Client: The target is a winged helix-turn-helix domain-containing protein from Haloferacales: MSETWDAAGYIASSRYRLAVCKLLARNGPDLPSRIAEELDLAQPHVSRALSELRERDIVELLVPESQQKGRLYGLTGDGQAALARLRGQAVNVEFVDESRFPHANLLDYLLDAHESELRLAISHHEDRTDVYLAADAAARTHDEESISSLVASLETDGCDGVESSVVGRTTFVVRGLEGATLVQLPTDCDEDVFLSLERGADVSVESFVENCQAHLSTEN

The starting binder is a nanobody: EVQLVESGGGLVQPGGSLRLSCAASDYDDSIVGMGWYRQAPGKGREFVAAIFWGIYTYYADSVKGRFTISRDNSKNTVYLQMNSLRAEDTAVYYCAAAEEGAGDPNYWGQGTQVTVSS

Co-folded model of the target and the binder:
Amino acid sequence: MSETWDAAGYIASSRYRLAVCKLLARNGPDLPSRIAEELDLAQPHVSRALSELRERDIVELLVPESQQKGRLYGLTGDGQAALARLRGQAVNVEFVDESRFPHANLLDYLLDAHESELRLAISHHEDRTDVYLAADAAARTHDEESISSLVASLETDGCDGVESSVVGRTTFVVRGLEGATLVQLPTDCDEDVFLSLERGADVSVESFVENCQAHLSTEN
Amino acid sequence: EVQLVESGGGLVQPGGSLRLSCAASDYDDSIVGMGWYRQAPGKGREFVAAIFWGIYTYYADSVKGRFTISRDNSKNTVYLQMNSLRAEDTAVYYCAAAEEGAGDPNYWGQGTQVTVSS
């Protein structure tokens, strides 16, 4: 009788194993010290997570065991498959009014400058999701399940996925859907902000994003 | 000590639906994952679905698309919505929970019977 988590559960049951696997999937093979720096984690936690993941064949050392420098780790094929089975889902969705949304300055800006375009704003953390519905959007049926599906689909489309040594990291993503324009703004290492705007809004994307980011940075 | 209590099992016709609940008593922050296993007569326990950190879900291939796992805002109750039930889903369903970092579930419920029969 096997009562163990399979590889997906093993990855998900530790914040360190999960973070390391997500980073390796996003950026490709990397060194323990660079993983720790990127994740803002203590290197011993990263090294322990890598060791645990290697014992389960979820990651592999890509250089000879005797090599002391440049110990490059990567996800195995099984590790990539296991991580792909995990779906981000906003289980703790809470619909909030203007006063309870975590980014008050951002929401004030949006309601002042973009009231007719804003459909909803989402602050998505690992363990909770706060949703502000604009008044016009509130006339439509939005529920926890629809928000959870939306957020899950956006995470699987690689909201953390693009980095180039030439041009740097993703700082925002814009998606045009048939019914809305979605803007994704990573804020902290554990939060994404999603903004849904009416389709066809006449907005300069760069100016809009710069303004939103400015209001996110001043909310502390 | 965390204790898990399942409810919601019963008899249902093929194609029907059931919703299982698992309440965790004496919950603490060290519990990061909760999920469901099932055991048919004469077989070992098999994984069904799990949710970690309130966000990350995954499912056994045999139930994907038919079952949905979720957790309430109190973080002490997990649900399994089972739709399009088949005879092969007949089993005792066990709630399981894990502390952070564990390689295996640490806590188990007593089980609730689900029977899919005409």

Where does it sit?

Consultant: Against the target's N-terminal loop and helices, from about Glu3 to Lys22, and along target Arg85 to Val91. Numbering is sequential along each chain, not an antibody scheme. All structures and outcomes here are computed, not measured.

Client: Give me a call on Tyr56→Arg/Gly101→Phe in the binder: keep, cut, or indifferent?

Consultant: Cut; predicted binding worsens sharply. Tyr56 rests against target Leu18 and Gly88 and hydrogen-bonds to Lys22, while Gly101's backbone bonds to target Ser13 and Arg17. The variant cannot be placed reliably. Arginine may repel Lys22, or phenylalanine may crowd a close backbone approach.

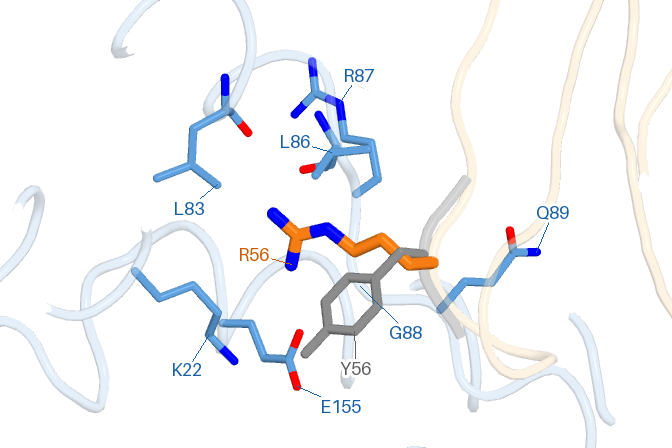
Tyr56→Arg on the earlier pose near target Lys22 and Gly88, with the old side chain gray, the new orange and target residues blue. Only one of the repeated predictions is pictured each time, with dashes for its possible hydrogen bonds; the text goes by what most predictions agree on, which may be fewer bonds.

Client: With Tyr56→Ser/Gly101→Ile, would the binder hold on more firmly?

Consultant: No, far less firmly, by prediction. Again no dependable pose emerges. Serine is uncharged, so repulsion cannot explain both variants; both, however, remove the ring at 56 and add bulk at 101.

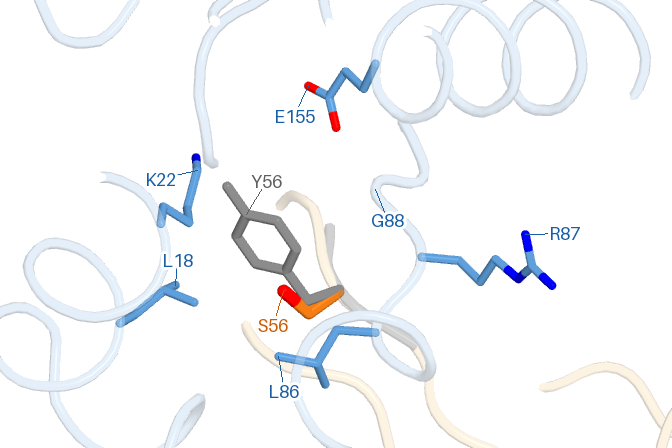
Tyr56→Ser on the earlier pose, near target Leu18 and Lys22.

Client: If we swap in Tyr59→Phe/Gly103→Val, does it hold on any differently?

Consultant: Yes, it is predicted to hold on better, and becomes the incumbent, the design we build on. Position 59 keeps its backbone hydrogen bond to target Arg85. Gly103 only grazes the target, whereas Val103 in CDR3 bonds backbone to backbone with target Trp5 and leans on Tyr10. That suggests valine helps, though neither substitution appears alone.

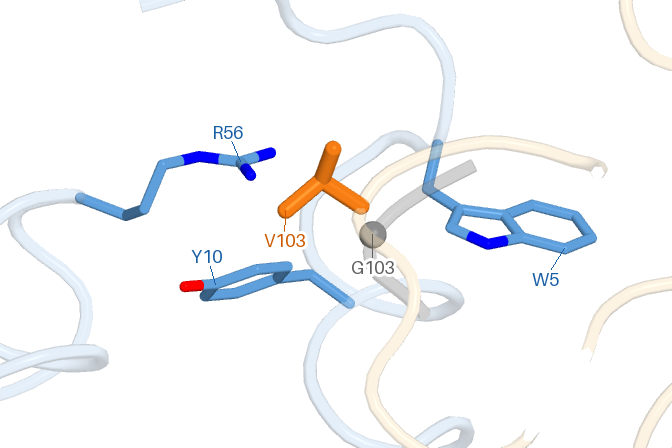
Gly103→Val beside target Trp5, Tyr10 and Arg56.

Client: Is the interaction likely to be reinforced by Ile31→Thr/Ile55→Lys?

Consultant: Yes, reinforcement is predicted, and both carry forward. Position 31 makes no lasting contact either way. Lys55 in CDR2 retains the backbone pairing with target Gln89 and contact with Val91, and adds a hydrogen bond to target Glu126's backbone. Lysine plausibly suits this spot by combining a greasy stem with a polar tip. Meanwhile, Val103 stops packing against target Tyr10.

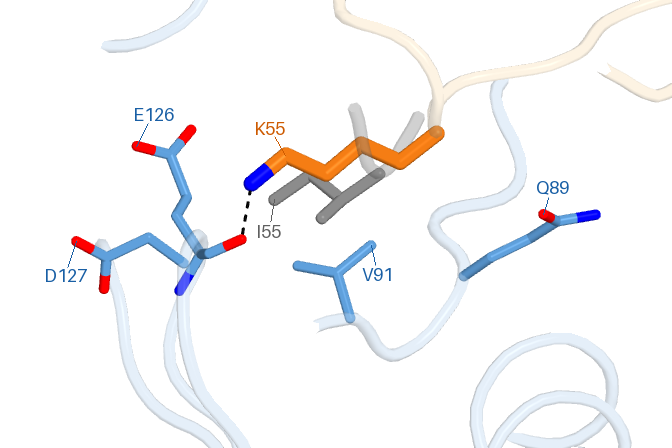
Ile55→Lys beside target Gln89, Val91 and Glu126.

Client: Keep or cut Phe52→Thr/Glu100→Gly?

Consultant: Cut; modelled binding is much worse. Phe52 nestles among target Trp5, Gly9, Ala12 and Ser13, and Glu100 forms a salt bridge with target Arg15. The variant has no trustworthy pose, perhaps because it gives up both aromatic packing and charge pairing.

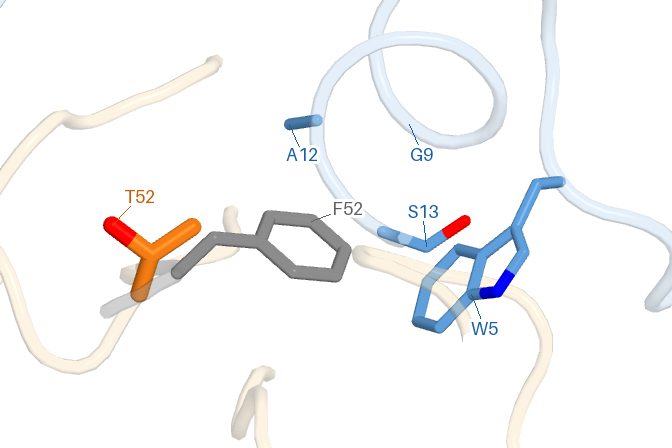
Phe52→Thr on the earlier pose, near target Trp5, Gly9 and Ala12.

Client: Would Tyr58→Asn/Asp104→Ser give a firmer hold?

Consultant: Yes, a firmer one is expected, making this the incumbent. Tyr58 lies against target Ala8, Gly9, Arg85 and Leu86; the smaller Asn58 instead hydrogen-bonds to target Asp6 and Arg85. Binder Asp61 also gains a salt bridge to that arginine, so polar pairing may suit this charged patch. Position 104 stays peripheral, but its contribution cannot be separated.

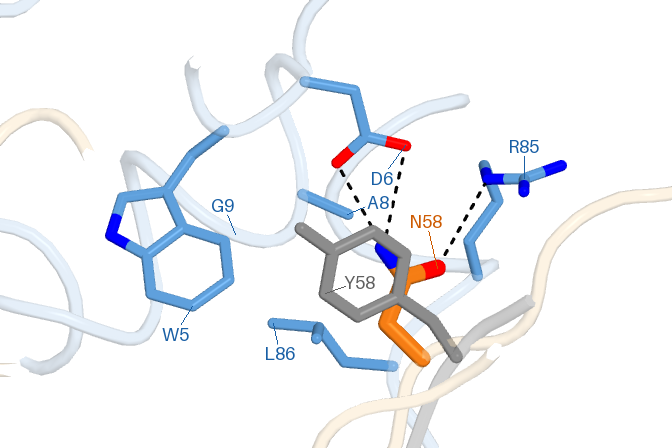
Tyr58→Asn beside target Asp6 and Arg85.

Client: Does swapping in Ala50→Leu/Pro105→Asn change the hold?

Consultant: Yes, the predicted hold is far weaker, so the incumbent stays. Leu50 gains contact with target Trp5, Asn105 retains it, and Val103 regains target Tyr10. However, binder Tyr37 and Trp108 lose interactions with target Glu3, and Ala102 loses its backbone bond to Trp5. The substitutions may unseat the target's N-terminal loop.

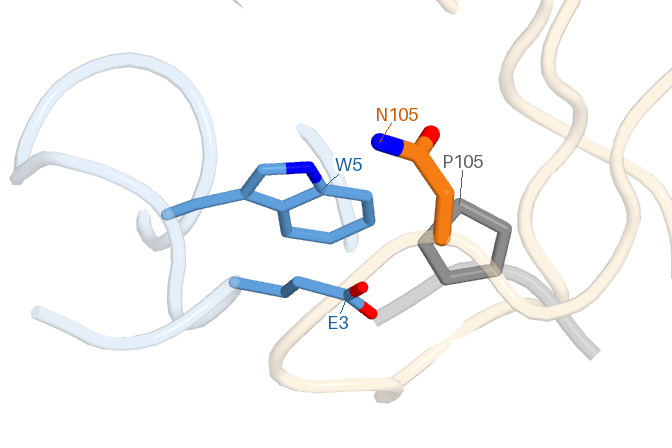
Pro105→Asn beside target Glu3 and Trp5.

Client: Is Ala98→Val/Glu100→Tyr likely to reinforce the interaction?

Consultant: No, the prediction has it badly undermined. Position 98 still touches target Trp5. Tyr100 meets target Ser14 and keeps the hydrogen bond to Arg15's backbone, but forfeits the salt bridge. The lost charge is a plausible cause, although valine's bulk could also matter.

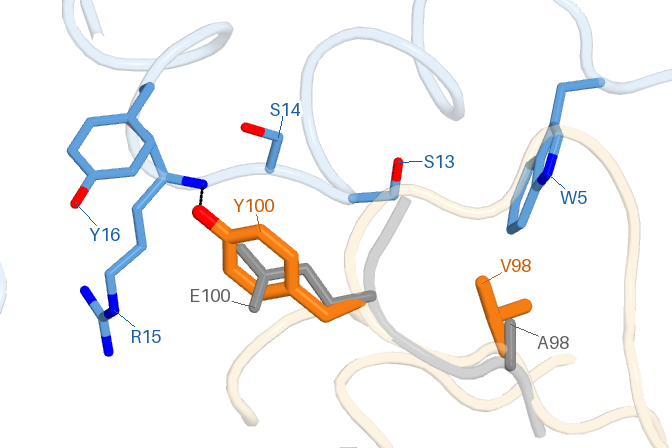
Ala98→Val/Glu100→Tyr beside target Trp5, Ser14 and Arg15.

Client: What's your call on Phe52→Tyr/Pro105→Arg?

Consultant: Cut; computed binding falls steeply. Tyr52 keeps most of the ring's neighbours, trading target Ser13 for Leu86. Arg105 still touches target Trp5 and pairs with Glu3's backbone, while binder Tyr37 loses its bond there. These modest exchanges don't explain so large a drop.

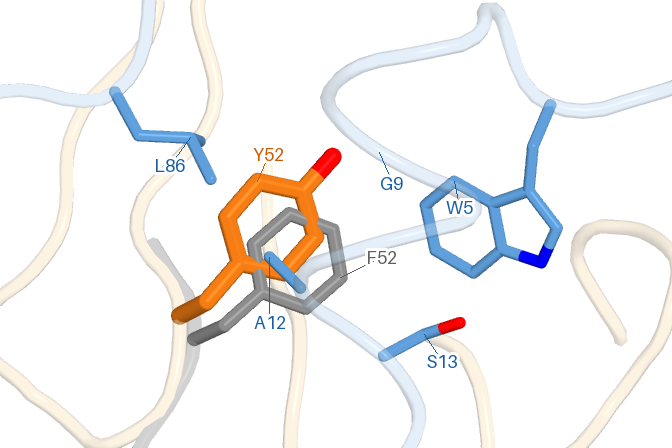
Phe52→Tyr beside target Trp5, Ser13 and Leu86.

Client: Would the binder grip more firmly with Lys55→Ile/Asn58→Tyr?

Consultant: No, less firmly in the prediction. Both positions revert to their starting residues. In the incumbent, Lys55 also forms a salt bridge with target Glu126, which isoleucine cannot. Tyr58 recovers its packing, but the hydrogen bonds to target Asp6 and Arg85 go, as does binder Asp61's salt bridge. This supports keeping Lys55 and Asn58, without isolating either.

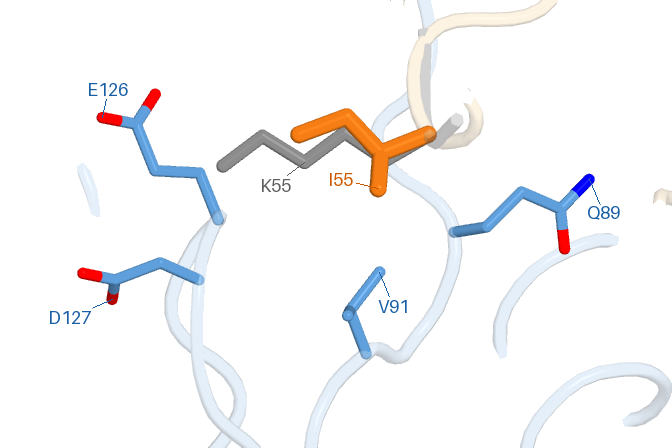
Lys55→Ile beside target Val91 and Glu126.

Client: If we use Trp53→Ile/Gly101→Thr, is the hold any different?

Consultant: Yes, it is predicted to loosen greatly. Trp53 hydrogen-bonds to target Ala12's backbone and lies against Arg15, while Gly101 pairs with target Ser13. No convincing pose remains. Isoleucine's side chain cannot donate that bond, and threonine may fit poorly where glycine sits.

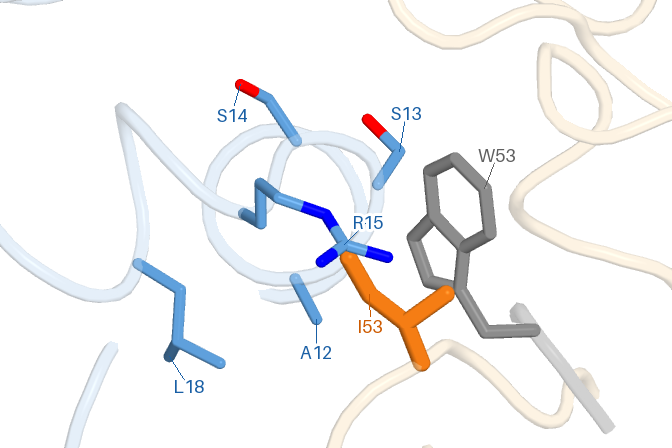
Trp53→Ile on the earlier pose, near target Ala12 and Arg15.

Client: Should we expect Phe52→Met/Gly54→Leu to reinforce the interaction?

Consultant: No, expect it to be severely undermined. The variant's placement is uncertain, so explanations are tentative. Flexible methionine may poorly replace a flat ring against the target helix. Gly54 only brushes target Val91, but leucine there could distort CDR2.

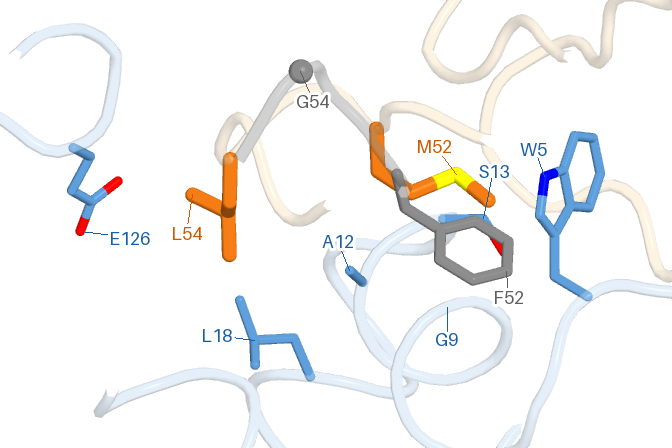
Phe52→Met/Gly54→Leu on the earlier pose, near target Trp5, Ala12 and Glu126.

Client: Keep, cut, or indifferent on Lys55→Ser/Tyr56→Ser?

Consultant: Cut; predicted binding is far poorer. Lys55's interactions with target Gln89, Val91 and Glu126 fade, as do Tyr56's with target Leu18, Lys22 and Gly88. Binder Trp53 also loses its bond to target Ala12. Serines seem too short to span this surface.

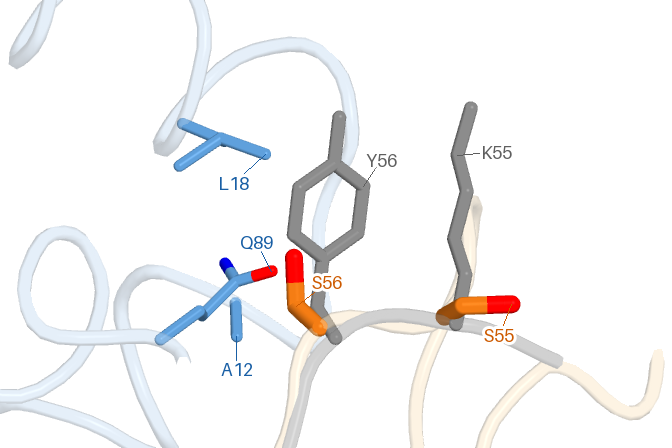
Lys55→Ser/Tyr56→Ser near target Ala12, Leu18 and Gln89, with the old binder overlaid on the new pose.

Client: Would Glu100→Tyr/Val103→Tyr make the hold firmer?

Consultant: No, the modelled hold is much weaker. Tyr100 engages target Ser14 instead of Arg15. Tyr103 reaches target Tyr10 and Arg56 but loses the backbone pairing with Trp5. Added aromatic contact apparently fails to repay the lost polar bonds.

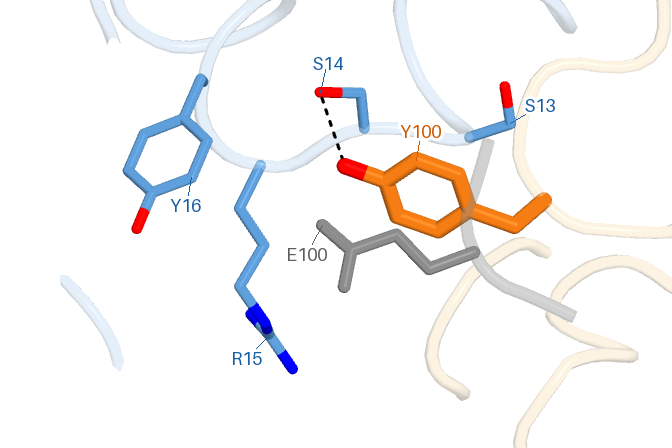
Glu100→Tyr beside target Ser14 and Arg15.

Client: Does the binder hold on differently with Trp53→Glu/Pro105→Asn?

Consultant: Yes, it is predicted to lose much of its hold. Glu53 has no stable contact to replace tryptophan's. Asn105 stays against target Trp5 and bonds to Glu3's backbone, while binder Tyr37 loses that bond. The binder shifts, and Lys55 loses its links to target Gln89 and Val91; new contacts elsewhere apparently don't compensate.

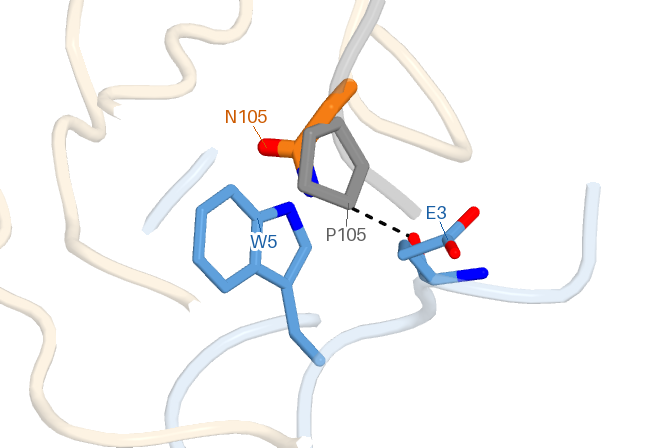
Pro105→Asn near target Glu3 and Trp5, with the old binder overlaid on the new pose.

Client: Which design comes out best overall?

Consultant: The incumbent, carrying Ile31→Thr/Ile55→Lys/Tyr58→Asn/Tyr59→Phe/Gly103→Val/Asp104→Ser: EVQLVESGGGLVQPGGSLRLSCAASDYDDSTVGMGWYRQAPGKGREFVAAIFWGKYTNFADSVKGRFTISRDNSKNTVYLQMNSLRAEDTAVYYCAAAEEGAVSPNYWGQGTQVTVSS

Its predicted binding is far better than the start's, and its interface is modelled with confidence.

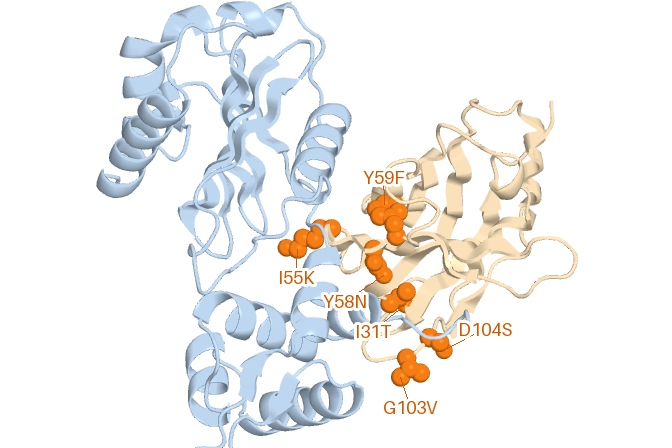
The final complex, with the target pale blue, the binder pale orange and substituted side chains as orange spheres.

Client: What does this target want from a binder?

Consultant: Substitutions come in pairs here, so single-position preferences are inferences. In CDR2, the predictions favor an aromatic core: Phe52 against target Trp5 and the adjoining helix, Trp53 at target Ala12 and Arg15, and Tyr56 at target Leu18 and Lys22. Around it they favor polar partners: a long, positive side chain at 55 for target Glu126, and a compact hydrogen-bonding one at 58 for target Asp6 and Arg85.

In CDR3, they favor acidic Glu100 opposite target Arg15, glycine at 101 against target Ser13, and Val103 and Pro105 beside target Trp5. They disfavor variants that replace the core aromatics, remove the charge at 100, enlarge Gly54 or Gly101, or add bulk at Ala50 or Ala98. Avoid gaining packing at the expense of salt bridges, backbone pairing or the framework's contacts with target Glu3.